Nanobody mutations against a Methanobacteriaceae plasmid stabilization protein

The target was a plasmid stabilization protein from Methanobacteriaceae: MNYKLFEHDKAKKFFKKHEKNKKLLLRINKEYKNILKNPFNSAYKELNSVKCPKCHRARVGNYRIIFYISERKGFIEIIDIIPRKDDYKLF

The starting nanobody, numbered sequentially along its chain, was: EVQLVESGGGLVQPGRSLTLSCAASGSIFEHFAMGWYRQAPGKQRELVAAIGIVGIKYADSVKGRFTISRDNAKNSIYLQMNSLRPEDTALYYCARLIRLGYGPDYWGQGTQVTVSS

All structures, gains, losses and neutral results described here were computed rather than measured.

1. Y102K, in the nanobody's CDR3, was predicted to be severely damaging. The tyrosine had hydrogen-bonded to the backbone of target F15 and rested against target E19 and L25, whereas the lysine mutant could not be placed reliably on the target. Lysine might seem a good partner for E19, but it replaces a broad ring with a flexible, charged chain, and nearby target K16 and K22 may have made that charge unwelcome.

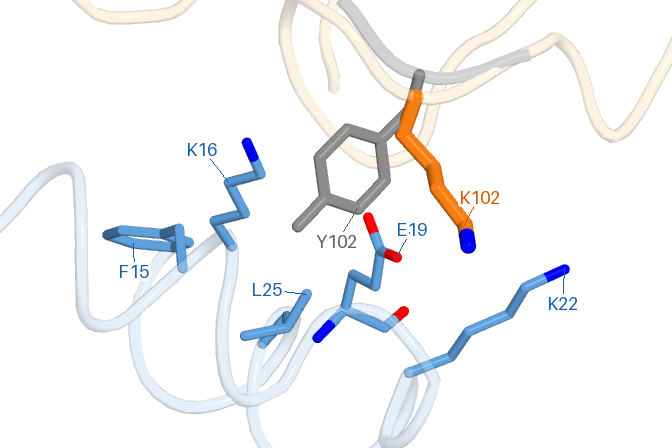
Y102K overlaid on the earlier design's pose, with the old side chain in gray, the new one in orange and target F15, K16, E19, K22 and L25 in blue. Each close-up shows one of several predicted models, with close polar atoms joined by dashes; a bond that most other predictions lack is treated as absent in the text.

2. F32Y, in CDR1, scored above the starting nanobody and became the best design so far. Both rings lay against L26 on a target helix, so the mutation preserved a hydrophobic contact while adding a hydroxyl. No new hydrogen bond to the target appeared, and the contacts did not explain the gain.

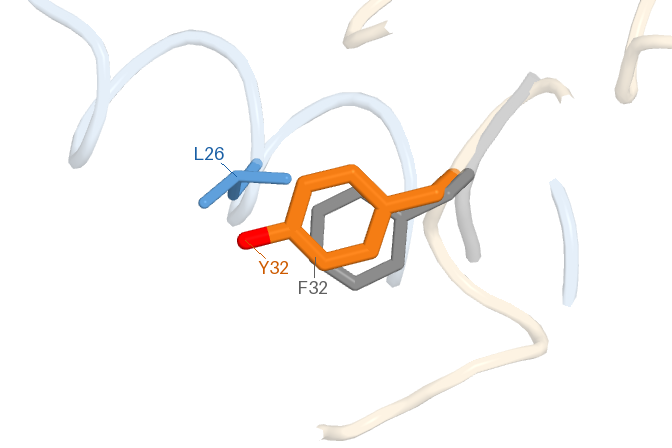
The nanobody's F32Y mutation beside target L26.

3. The CDR3 mutant R99F scored far below the best design so far. Arginine had formed a salt bridge with E7, on a target strand, while leaning against target F15. Phenylalanine could in principle pack with F15 but cannot pair with a carboxylate, and the mutant had no dependable binding arrangement.

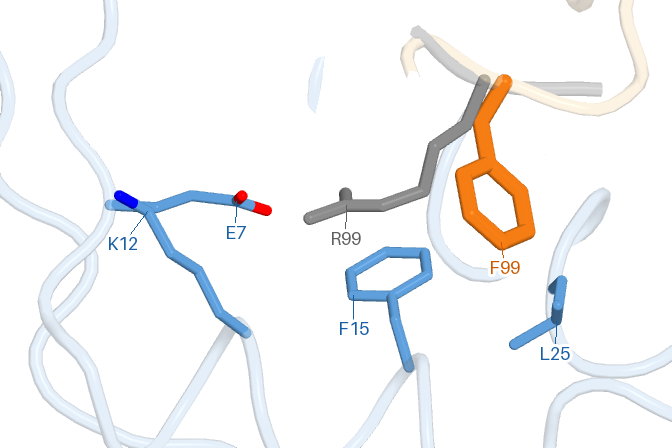
R99F superimposed on the earlier pose, with target E7, K12, F15 and L25.

4. R99I was predicted to bind much more weakly than the F32Y design. Isoleucine is short, branched and uncharged, so it offers neither arginine's reach toward target F15 nor its attraction to target E7. The modelled complex was too uncertain to show what it did instead.

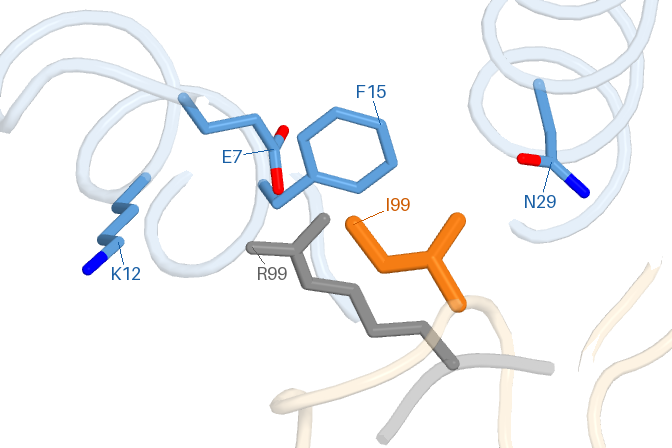
R99I with target E7, K12, F15 and N29.

5. Combining I98Q and Y102K in CDR3 was predicted to be highly damaging. In the best design so far, nanobody I98 touched target K22 and L25 and made a backbone hydrogen bond to target N29, while nanobody Y102 met target F15, E19 and L25. Both of these partners of L25 became more polar, and no convincing pose emerged. This mutant alone could not apportion the loss between the mutations.

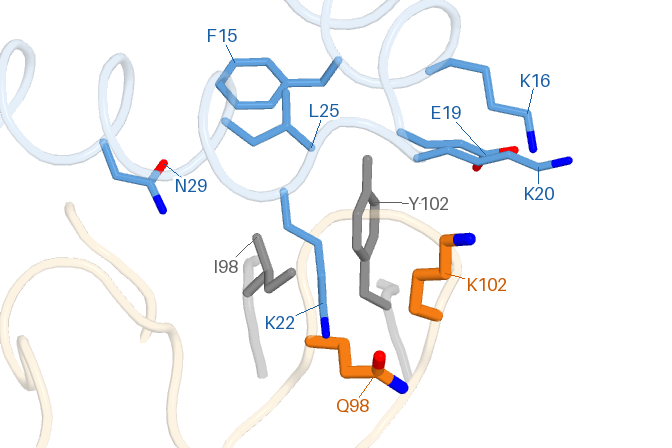
I98Q and Y102K laid over the earlier pose, with target F15, K16, E19, K20, K22, L25 and N29.

6. Y102T was predicted to be tolerated, scoring about level with the best design so far, and was not carried forward. Threonine kept none of the tyrosine's contacts with target F15, E19 and L25. Those contacts therefore seemed dispensable, which suggested that Y102K had suffered more from introducing lysine than from removing the ring.

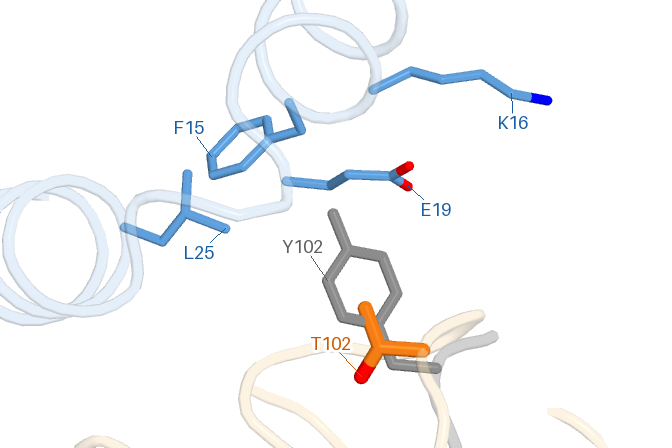
Y102T with target F15, K16, E19 and L25.

7. On its own, I98Q scored far below the best design so far. The isoleucine had sat against target K22 and L25, with a backbone hydrogen bond to target N29, but the mutant's placement was unreliable. Glutamine has the same backbone groups, so the likelier problem was a polar amide facing leucine and the hydrocarbon stem of lysine.

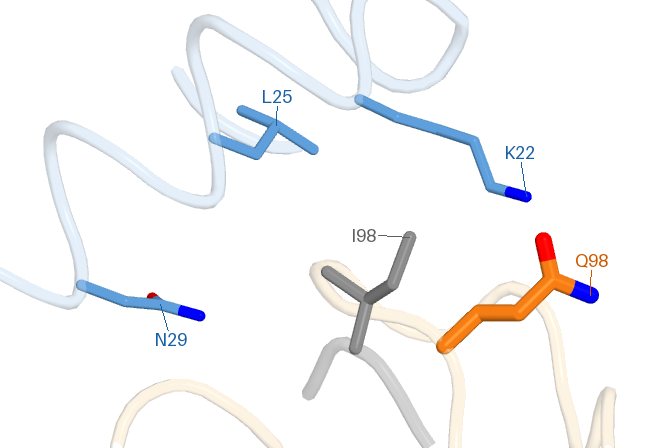
I98Q overlaid on the earlier pose, with target K22, L25 and N29.

8. I28D, in CDR1, was predicted to be advantageous and joined F32Y in the best design so far. Isoleucine had made no lasting contact with the target, whereas aspartate formed a salt bridge with target K30. An acidic side chain plausibly suited this lysine-rich helical surface, and the gain came even though nanobody I98 lost its contact with target K22.

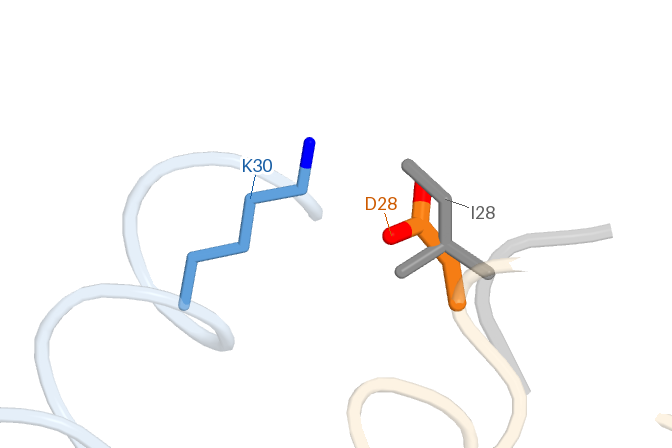
I28D beside target K30.

9. With R99G, predicted binding was much weaker than for the design carrying I28D and F32Y. Glycine removed the whole side chain that had engaged target E7 and F15, and no trustworthy complex was obtained. Extra flexibility in CDR3 may have added to the cost.

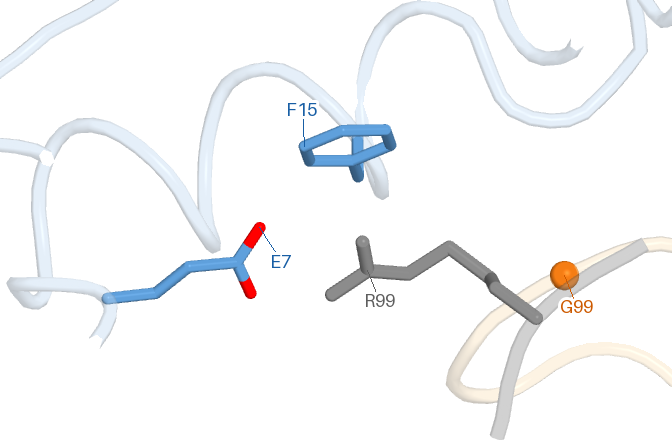
R99G superimposed on the earlier pose, with target E7 and F15.

10. R99S scored far below the best design so far. Serine is polar, but its small, neutral side chain cannot reproduce a salt bridge to target E7 or offer much surface to target F15. The mutant's binding position remained uncertain, so this explanation rested on what arginine had been doing.

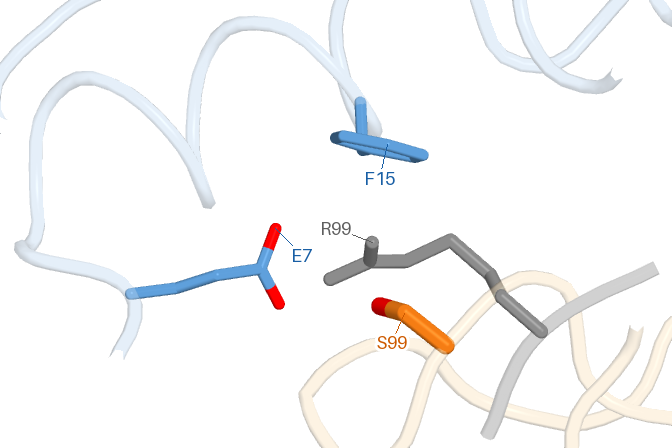
R99S with target E7 and F15.

11. R99Y was predicted to be strongly damaging. Tyrosine offered a ring that might have met target F15 and a hydroxyl that might have reached target E7, yet the nanobody found no well-defined pose. Bulk and hydrogen bonding apparently could not stand in for arginine's charge and shape.

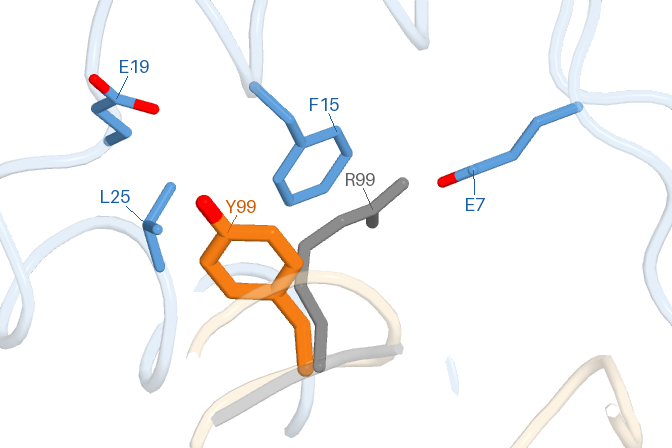
R99Y laid over the earlier pose, with target E7, F15, E19 and L25.

12. The double mutant with V54A in CDR2 and Y102T in CDR3 scored below the best design so far. Valine had nestled against target L5, E7 and Y32, while alanine only grazed L5. Nanobody Y102, which in this background touched just target E19, gave way to a threonine with no persistent contact, and nanobody I98 regained target K22. Since Y102T had been tolerated earlier, lost packing at position 54 was the likelier cause, although V54A was not tested alone.

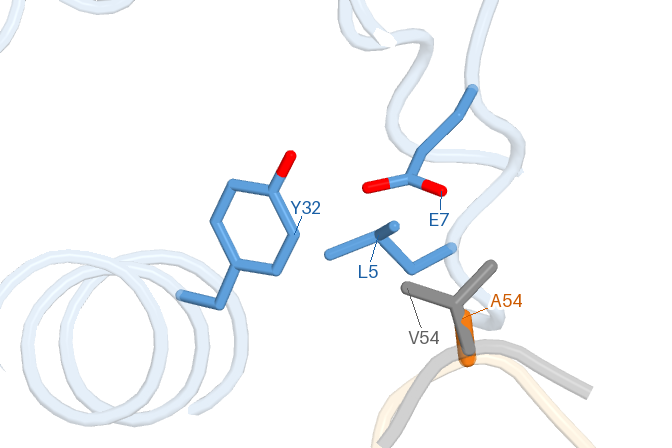
V54A with target L5, E7 and Y32.

13. D28Q was predicted to weaken binding, so aspartate stayed. The salt bridge to target K30 disappeared, and glutamine made no stable contact in its place. With both isoleucine and glutamine scoring below aspartate, negative charge seemed to matter more here than polarity alone.

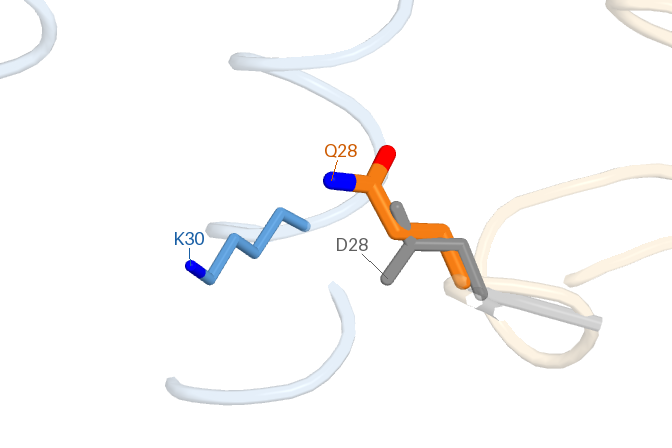
D28Q beside target K30.

14. Together, H31I in CDR1 and G103P in CDR3 were predicted to make the nanobody bind more tightly, and both were kept. Histidine had lain against target K30 and K33. Isoleucine contacted target L26, N29 and K30 and preserved the backbone hydrogen bond to N29. Neither glycine nor proline at 103 engaged the target consistently. Elsewhere, nanobody I98 picked up target K22, while nanobody D28 lost its salt bridge to target K30. Hydrophobic contact with L26 or a stiffer CDR3 could each have helped, but neither mutation was isolated.

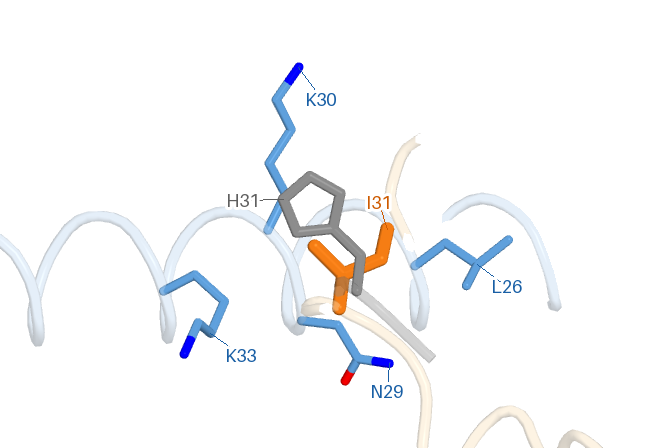
H31I with target L26, N29, K30 and K33.

15. R99D scored far below the updated best design so far. Aspartate only brushed target F15 and N29, the salt bridge with target E7 was gone, and nanobody I53 lost contact with target K33. Shortening the side chain probably cost packing, and reversing its charge may have turned attraction to E7 into repulsion.

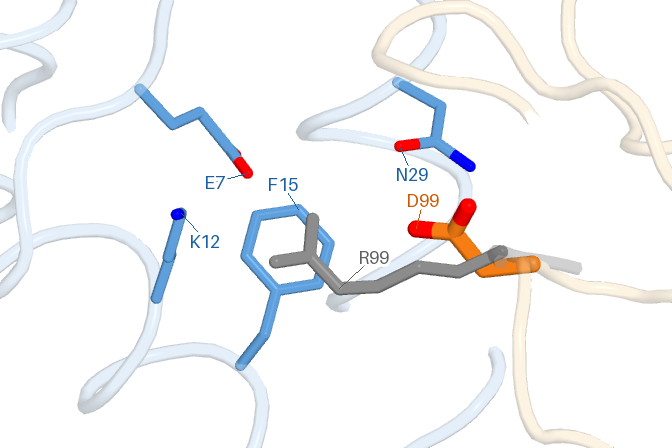
R99D with target E7, K12, F15 and N29.

16. R99G, this time in the design containing H31I and G103P, was predicted to be severely damaging. Here the complex could be modelled, and glycine offered nothing to replace arginine's contacts with target E7 and F15. The gains elsewhere evidently had not relieved the dependence on R99.

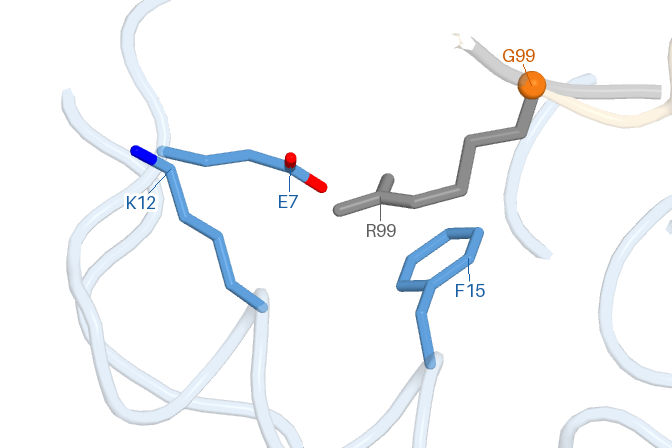
R99G with target E7, K12 and F15.

17. The mutant pairing Y32V in CDR1 with Y102M in CDR3 was predicted to bind more weakly than the best design so far. Nanobody Y32 had rested on target L26, whereas valine only skimmed L26 and N29. Methionine retained contact with target E19 and L25 but lacked the hydrogen bond to the backbone of target F15. Nanobody I31 also gained contact with target K33, and nanobody I53 lost target Y32. The earlier tolerance of Y102T pointed toward the smaller side chain at nanobody position 32, though the two effects were not separated.

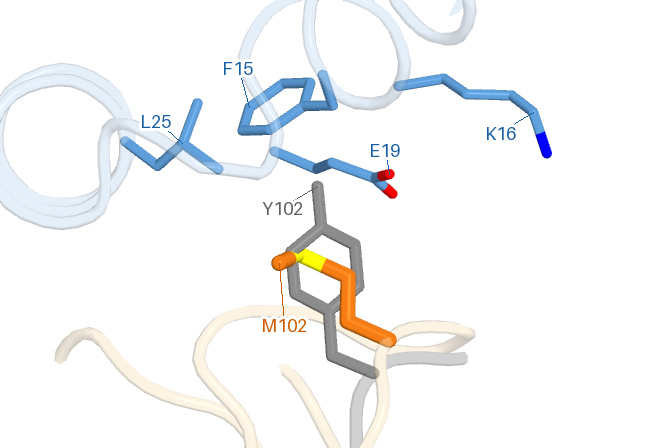
Y102M with target F15, K16, E19 and L25.

18. V54R, in CDR2, scored below the best design so far. Arginine still touched target L5 and E7 and even added a salt bridge to E7, but it lost valine's contact with target Y32. Because nanobody R99 already paired with E7, another positive charge may have added too little to repay the loss of a compact hydrophobic fit.

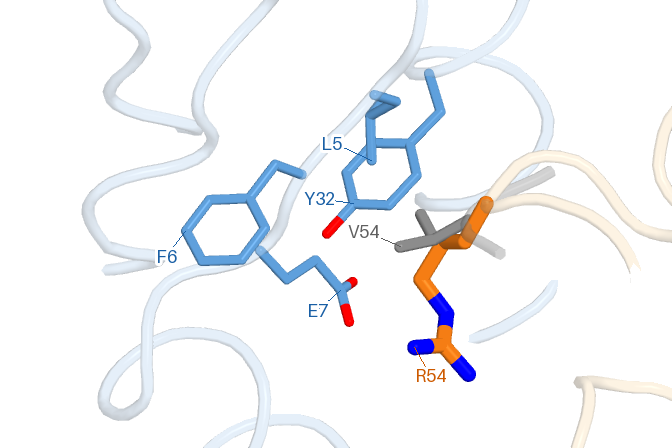
V54R with target L5, F6, E7 and Y32.

The best design overall was mutant 14, which carried I28D, H31I, F32Y and G103P. It scored far above the starting nanobody, and its interface was predicted with confidence.

Its sequence was: EVQLVESGGGLVQPGRSLTLSCAASGSDFEIYAMGWYRQAPGKQRELVAAIGIVGIKYADSVKGRFTISRDNAKNSIYLQMNSLRPEDTALYYCARLIRLGYPPDYWGQGTQVTVSS

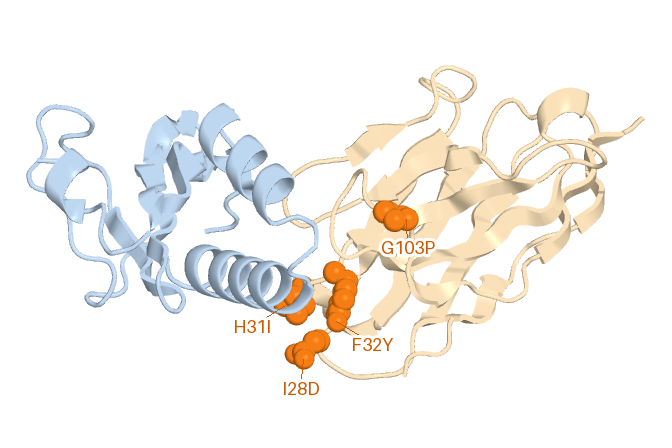
The whole final complex, with the target in pale blue, the nanobody in pale orange and the side chains that differ from the start as orange spheres.

For this target, the predictions most strongly favored keeping two CDR3 residues: arginine at 99, paired with target E7 and lying against F15, and hydrophobic isoleucine at 98, against the target's helical surface around K22, L26 and N29. In CDR2 they favored a compact valine at 54, fitted against target L5, E7 and Y32. Nanobody I53 and E30 also contacted the target but were never varied.

In CDR1, the predictions favored tyrosine at 32, against target L26, and aspartate at 28, near target K30, although that salt bridge was absent from the final model. Nanobody I31 and P103 were supported only as a pair. Position 102 was more forgiving than its contacts implied, accepting threonine in place of tyrosine.

The mutations to avoid, by these predictions, were every tested replacement of R99, glutamine at 98 and lysine at 102. Smaller penalties came with arginine at 54, glutamine at 28 and the double mutants that shrank the side chain at nanobody position 32 or 54.